# Editing a minibinder against an LprI family protein

The target is a lysozyme inhibitor LprI family protein from Pleomorphomonadaceae.

Target sequence, possibly a single domain: MTVCRRVVFSVLALTMATLSPAAGRAADPSFDCDRPKGEIETLICGDDELAALDVELAKAFAGALARSAANNVQDLRSSQDDWVKARNACRQADDKRGCAIDAYRKRLGEI

Starting binder: DKELMKDAEKWNSLIVQEFERYMDDILNTPMSPRNKAKKVDIVIDLIEGAIQQVQDYQRKVKKDDEEAQQKLQEKLEFWKEQLKEVKKL

In silico complex, binder last:
């Protein structure tokens, strides 16, 4: 059982014992894991490394957007939308997790 | 400096629109405290990038062009105020 020290409100206090998120418990990516949009977002919500990469990319993209020239803002948004589609195409890969990790790391090197 | 300031005004208007989208999401979408903290952290990166871009415009504009420098200083103060307010969330 993991270290469930958190959070908190012991609401489930009855707890003693039984709680916890399994090891598959999500980290918090930049999107809402209560309503993941498709198989790859569901995968990200169950994977701490992918969730951390997602937040890192969202932060890098926001900074890149603010520093872009005025005429490039719309193109950068469009390229990010296209990249999200490419990431989601990883549902077709044999190693979906490796595909998604590679997509994030490649995109982080591009922006 | 007229072309540089035209570009800066256009850029600033576009980034304000992006900032408003991020803030609308944070303020008006139900989410967990941890997800909210992540989104706030992302908006901070947007604002810090905007501050840097205004400072880059200030370096390009002639230092004795007082009107352009004043307009850029107002943009800088706006973004610094947004940074201060967002950090309270």

Every structure and change in binding described here is a computed prediction, with nothing measured.

1. What do L14I, K39R, I42K and L46P do together? They put the design far behind the starting binder, our first reference, in the prediction. The original residues touch the target's Val73, Ser30, Ala58, Lys59, Ala62 and Ala66, but the variant cannot be placed reliably. Proline probably disrupts the binder's second helix, and the new Lys42 may repel target Lys59, though no edit can be singled out.

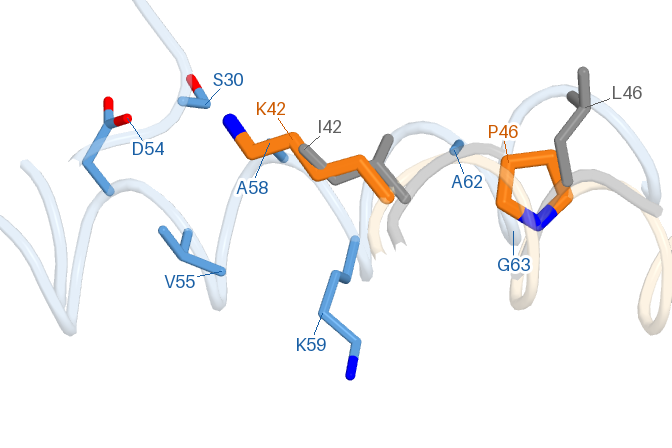
I42K and L46P laid onto the reference pose near target Ala58, Lys59 and Ala62, with old side chains gray, new ones orange and target residues blue. These views use one predicted model apiece and draw its polar contacts as dashes; some don't hold up in repeat predictions, and the text doesn't count them.

2. How does K38W fare? It underperforms in silico. Binder Lys38 rests against target Asp28 and Val55. Tryptophan keeps Val55, reaches Pro29, Ser30 and Ala58, and hydrogen-bonds to the Asp28 backbone. But the binder shifts, and despite some new contacts elsewhere, its Trp11 and Ile15 lose their interactions with target Ala66. Making room for the large ring seems to cost more than it brings.

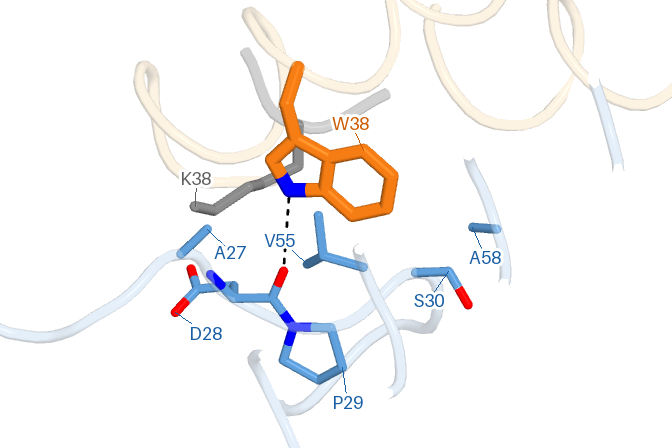
K38W among target Asp28, Pro29, Ser30, Val55 and Ala58.

3. What comes of E18D? Predicted affinity rises, and this becomes the reference. Like glutamate, the shorter aspartate on the binder's first helix touches target Leu65 and forms a salt bridge with Arg77. That arginine now also hydrogen-bonds to the backbone of binder Leu14, suggesting that the shorter acid holds it closer to the helix.

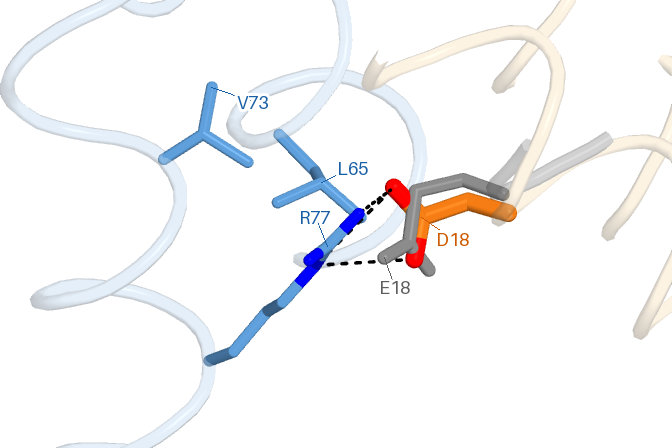
E18D beside target Leu65, Val73 and Arg77.

4. Does N35S change anything? Predicted binding stays about level, so the edit is not kept. Asn35, on the binder's second helix, only grazes target Pro29 and Phe31, and serine just brushes Asp28. Binder Arg34 gains packing against that aspartate, but trading one marginal polar contact for another appears to matter little.

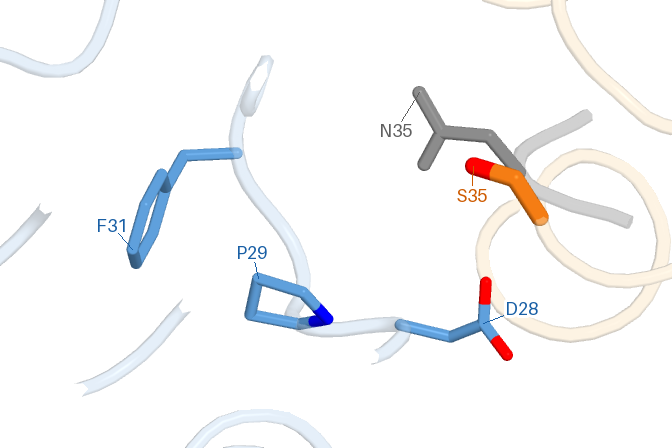
N35S near target Asp28, Pro29 and Phe31.

5. What happens with W11L, L14S, I15Y and L46A? The variant is far inferior by the score, and has no dependable bound structure. In the reference, these binder residues cover a hydrophobic patch made of target Ala62, Leu65, Ala66, Ala70 and Val73. Shrinking three of them while enlarging the fourth plausibly spoils the fit, and leucine cannot supply the tryptophan's hydrogen bond to the Ala66 backbone.

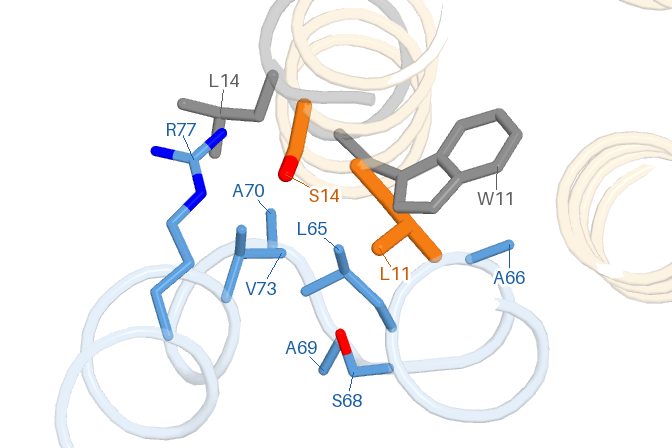
L14S and W11L laid onto the reference pose by target Ala66, Ala70, Val73 and Arg77.

6. How about W11F alone? It is predicted to impair binding severely. Binder Trp11 lies against target Ala70 and hydrogen-bonds to the backbone of Ala66, whereas the phenylalanine version finds no convincing position on the target. Phenylalanine is aromatic too, but it is smaller and lacks the ring NH, so this site probably depends on tryptophan's hydrogen bond, its shape or both.

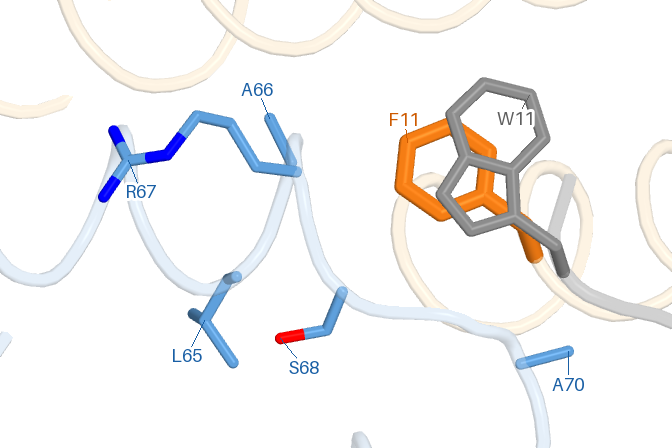
W11F alongside target Leu65, Ala66 and Ala70.

7. Where do W11F, D18Y, D41Q and D45Y lead? Predicted affinity falls steeply, and the binding arrangement becomes uncertain. The edits remove the acids that form salt bridges from binder Asp18 to target Arg77 and from binder Asp41 to target Lys59, and they introduce bulky rings. Since W11F does comparable damage alone, the result says little about the other three.

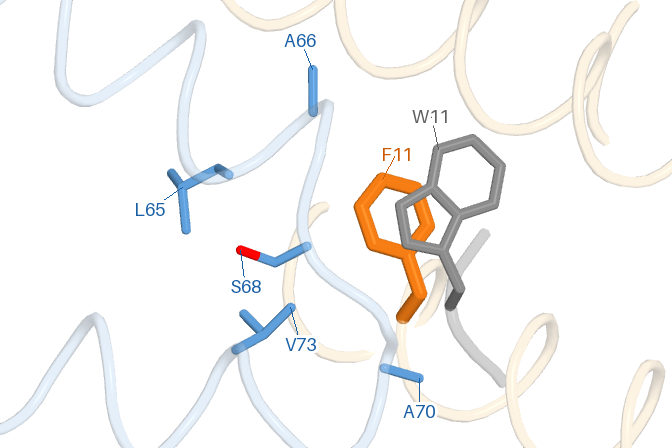
W11F with target Ala66, Ser68, Ala70 and Val73.

8. What is the effect of G49F? The design underperforms badly in silico. Gly49, on the binder's second helix, makes only glancing contact with target Ala66 and Arg67, and with phenylalanine there no trustworthy complex emerges. The likely explanation is that the helices pass too closely to admit a ring. A position with little contact does not necessarily have room to spare.

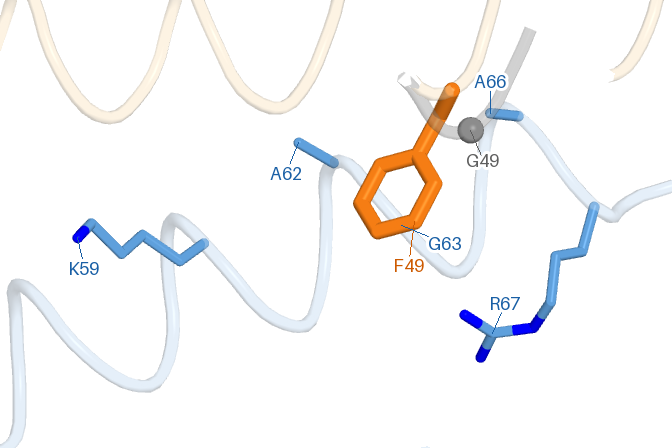
G49F facing target Ala62, Gly63, Ala66 and Arg67.

9. How does D45A turn out? It comes out ahead in the prediction and joins E18D in the reference. Alanine leans on target Lys59 as the aspartate did, while binder Asp41 loses its salt bridge to that lysine. The contacts do not explain the gain. Alanine may help because it favors a helix and is easier to bury than a charged group.

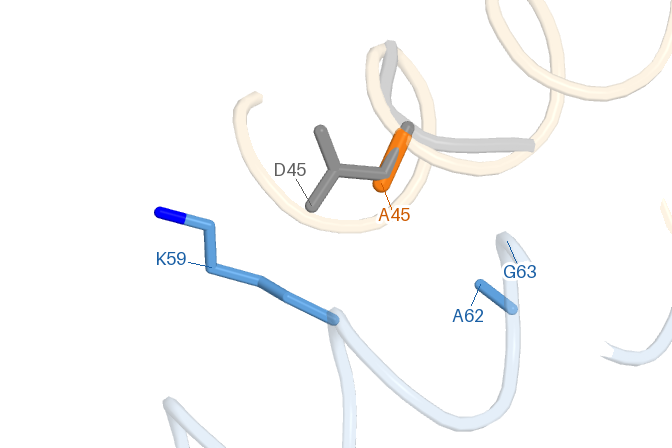
D45A next to target Lys59, Ala62 and Gly63.

10. What follows from D7P, N35R, L46M and Q53R? Predicted affinity drops sharply. Binder Arg35 reaches target Phe31 and Asp32, but Met46 gives up the contact with Ala66, and Arg53 loses the hydrogen bond to Ser68. On the binder's first helix, Leu14 moves from target Val73 and Arg77 toward Ala70. Proline at position 7 may distort that helix, although its effect is not isolated.

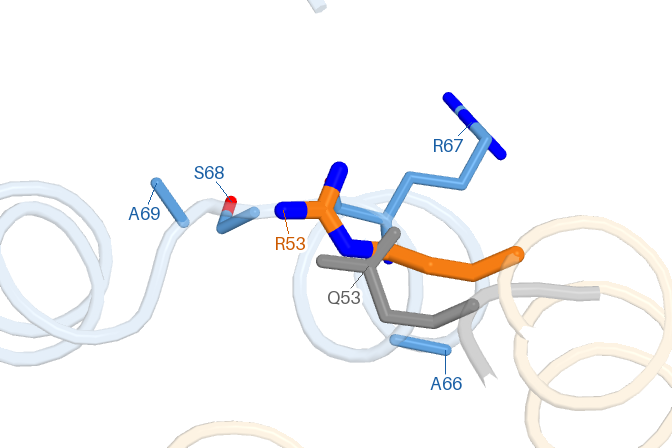
Q53R by target Ala66, Arg67, Ser68 and Ala69.

11. What does Q52E do? It roughly ties with the reference by the score, and glutamine stays. Binder Gln52 lies along target Arg67, and glutamate turns that contact into a salt bridge. The attraction may be offset by the cost of drawing both charges away from water.

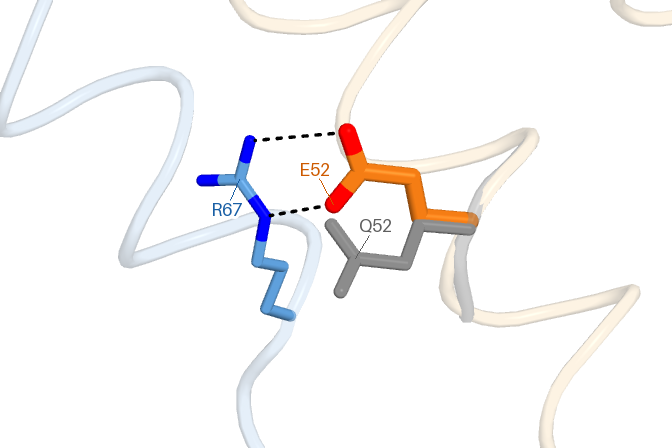
Q52E opposite target Arg67.

12. And Q53I, one position along? It comes out far behind in the prediction. Binder Gln53 hydrogen-bonds to the backbone of target Arg67 and Ser68, where a helix ends, while isoleucine keeps only the packing on Arg67. Binder Asn35, Ile42 and Gln52 lose contacts too. A branched, nonpolar side chain seems poorly suited to this stretch of polar backbone.

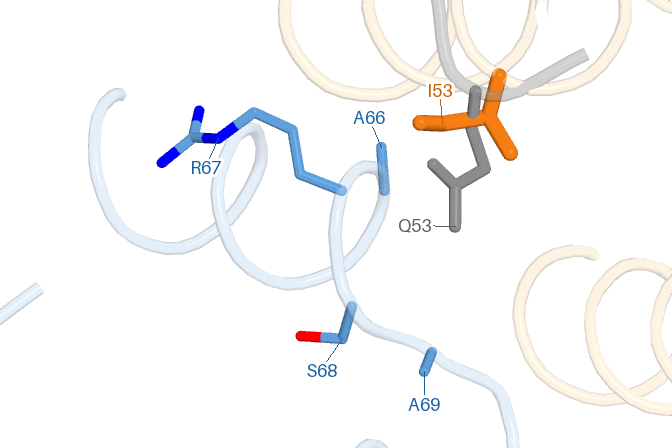
Q53I near target Ala66, Arg67, Ser68 and Ala69.

13. How do D7N, L14A, K38E and I42F perform? They are predicted to impair binding greatly, leaving no reliable complex to inspect. Trimming binder Leu14 would remove packing on target Val73, and Glu38 would put a negative charge beside target Asp28. Phenylalanine may also crowd the space that binder Ile42 fills against target Ser30, Ala58 and Lys59. Any of these could contribute.

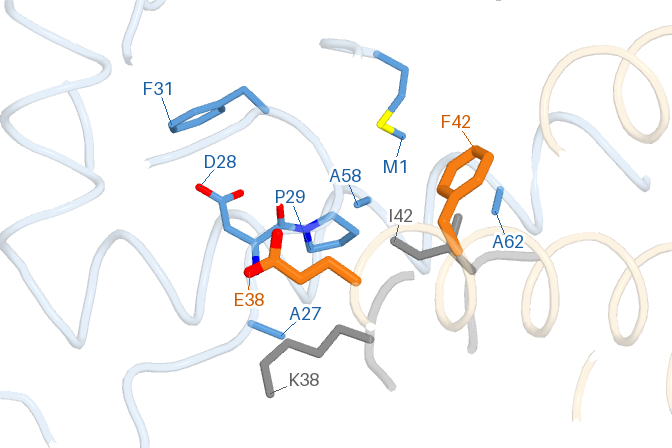
I42F and K38E with target Asp28, Pro29, Phe31, Ala58 and Ala62.

14. What about Y22R, N35M, K38I and D64G? The set is superior by the score, and all four edits enter the reference. Binder Met35 packs against target Ser30, replacing a hydrogen bond to Pro29. Ile38 keeps the lysine's contacts with target Asp28 and Val55 and adds Ser30. Binder Arg22 hardly reaches the target, and Gly64, in a loop, makes no lasting contact. Elsewhere, binder Leu14 gains target Ala70, while a few contacts disappear, including hydrogen bonds to Arg77 and Ser30. Nonpolar packing around Ser30 may drive the gain, but the credit belongs to the group.

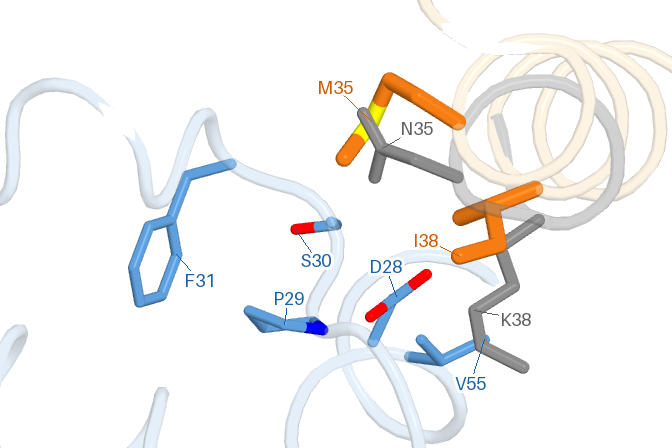
K38I and N35M against target Asp28, Pro29, Ser30 and Val55.

15. Does I15M make a difference? Predicted affinity holds about steady, and isoleucine is retained. Binder Ile15 touches target Ala66, while the longer methionine also reaches Leu65 and Val73, and binder Asp7 gains a hydrogen bond to the Ala70 backbone. Either hydrophobic residue appears adequate, with the extra contacts bringing no clear benefit.

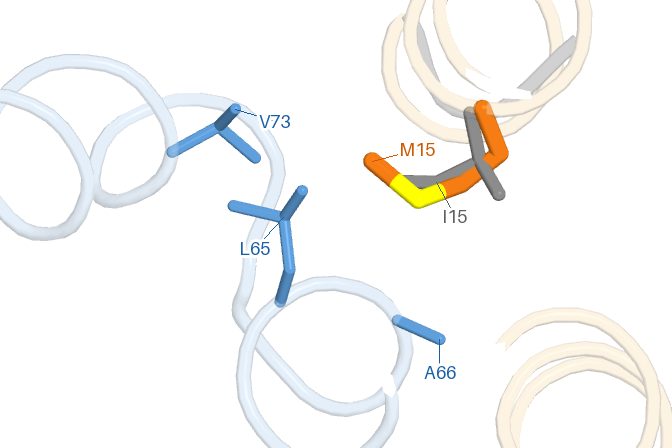
I15M amid target Leu65, Ala66 and Val73.

16. What results from M35N, A45L, L46A and Q53R? The combination underperforms by a wide margin in silico. Binder Asn35 hydrogen-bonds to the target backbone at Phe31, and Arg53 does so at Ala66, Arg67 and Ser68. Leu45 still meets target Lys59, but Ala46 scarcely reaches Ala62. Meanwhile, the binder's first helix loses packing and its Asp18 salt bridge to target Arg77. Reshaping one helix may have unseated the other.

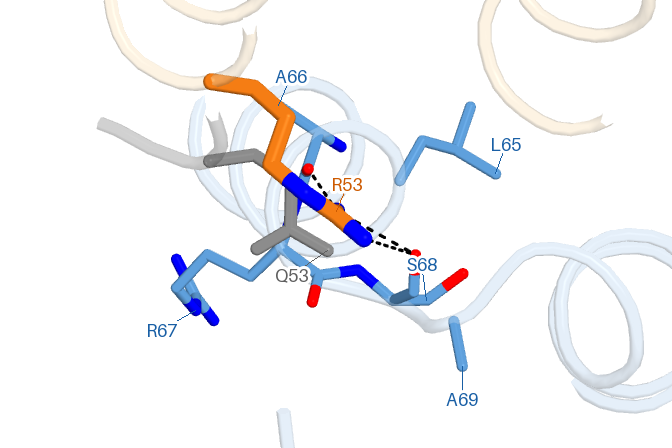
Q53R with target Leu65, Ala66, Arg67 and Ser68.

17. How does L14I do by itself? It draws about even in the prediction, so leucine remains. Both side chains rest on target Ala70 and Val73, which suggests that hydrophobic bulk matters more here than branching. It also makes L14I a less likely cause of the loss in round 1, although the reference has since changed.

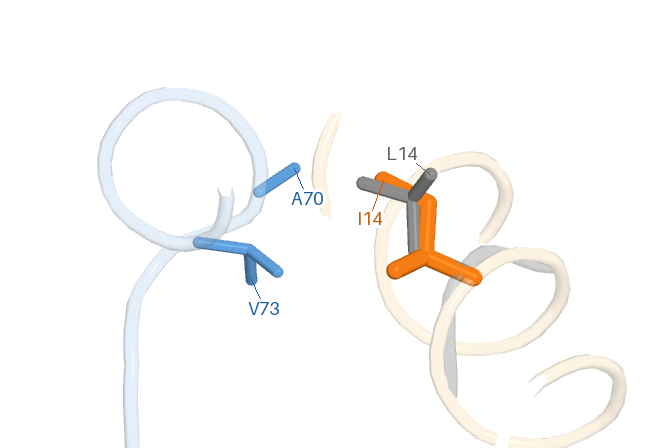
L14I beside target Ala70 and Val73.

18. What does Q53R do on its own? Predicted binding is essentially unchanged, and the edit is left out. In this reference, binder Gln53 only packs against target Arg67. Arginine adds hydrogen bonds to the backbone of Arg67 and Ser68 and extends to Ala69, so those bonds alone do not seem decisive. Taken with Q53I, this points to a preference for a flexible, polar side chain.

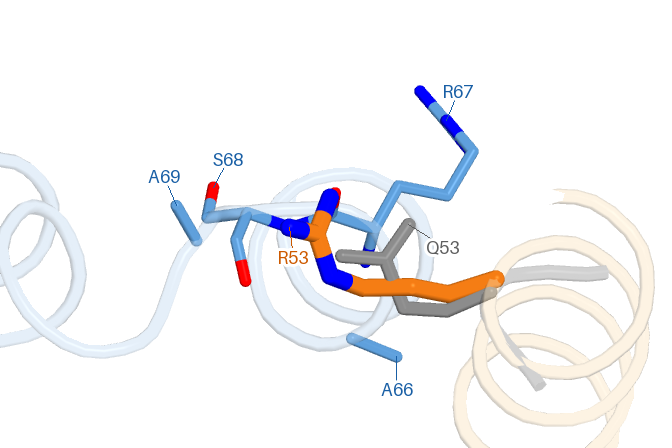
Q53R alongside target Arg67, Ser68 and Ala69.

19. How does L46A fare alone? It performs about as well as the reference in silico and is not adopted. Binder Leu46 now touches only target Ala62, and alanine preserves that contact. Neither L46A nor Q53R separately reproduces the loss in round 16, which therefore probably involves M35N, A45L or an interaction among the edits.

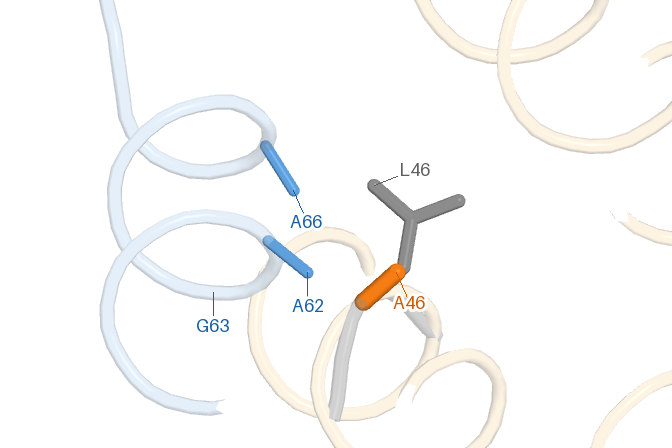
L46A facing target Ala62, Gly63 and Ala66.

The best design overall is the reference from round 14, carrying E18D, Y22R, N35M, K38I, D45A and D64G. It comes out far ahead of the starting binder in the prediction, with a confidently modelled interface.

Its sequence: DKELMKDAEKWNSLIVQDFERRMDDILNTPMSPRMKAIKVDIVIALIEGAIQQVQDYQRKVKKGDEEAQQKLQEKLEFWKEQLKEVKKL

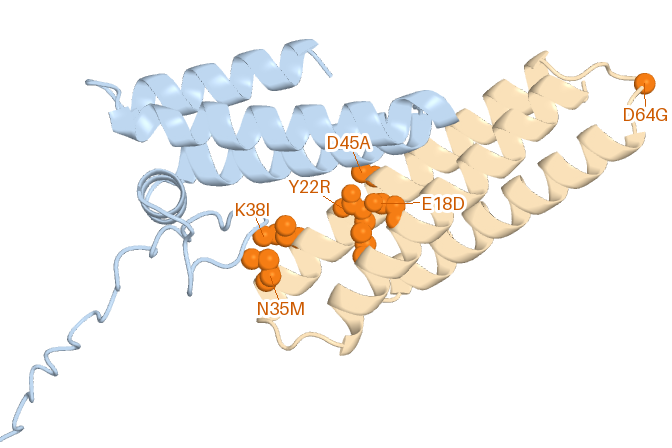
The whole final complex, with the target pale blue, the binder pale orange and the side chains that differ from the start as orange spheres.

So what does this target want from a binder? On the binder's first helix, the predictions favor tryptophan at 11, lying on target Ala70 and bonding to the Ala66 backbone. Beside it they favor medium-sized hydrophobic residues, leucine or isoleucine at 14 and isoleucine or methionine at 15, covering target Ala66, Ala70 and Val73. At 18, aspartate is preferred to glutamate as the partner for target Arg77.

On the second helix, the predictions favor small residues in the middle: alanine over aspartate at 45, next to target Lys59, and glycine over phenylalanine at 49. Position 46 accepts leucine or alanine. Near target Arg67, position 52 takes glutamine or glutamate, and 53 takes glutamine or arginine. Binder Met35 and Ile38 against the target's Ser30 loop are supported only as part of a group, and Ile42, which sits on target Ala58 and Lys59, is never edited alone.

The predictions argue against phenylalanine at 11, large rings at 38 or 49, isoleucine at 53 and, less directly, proline in either helix. They favor keeping both helices seated on the target over adding contacts at any one position.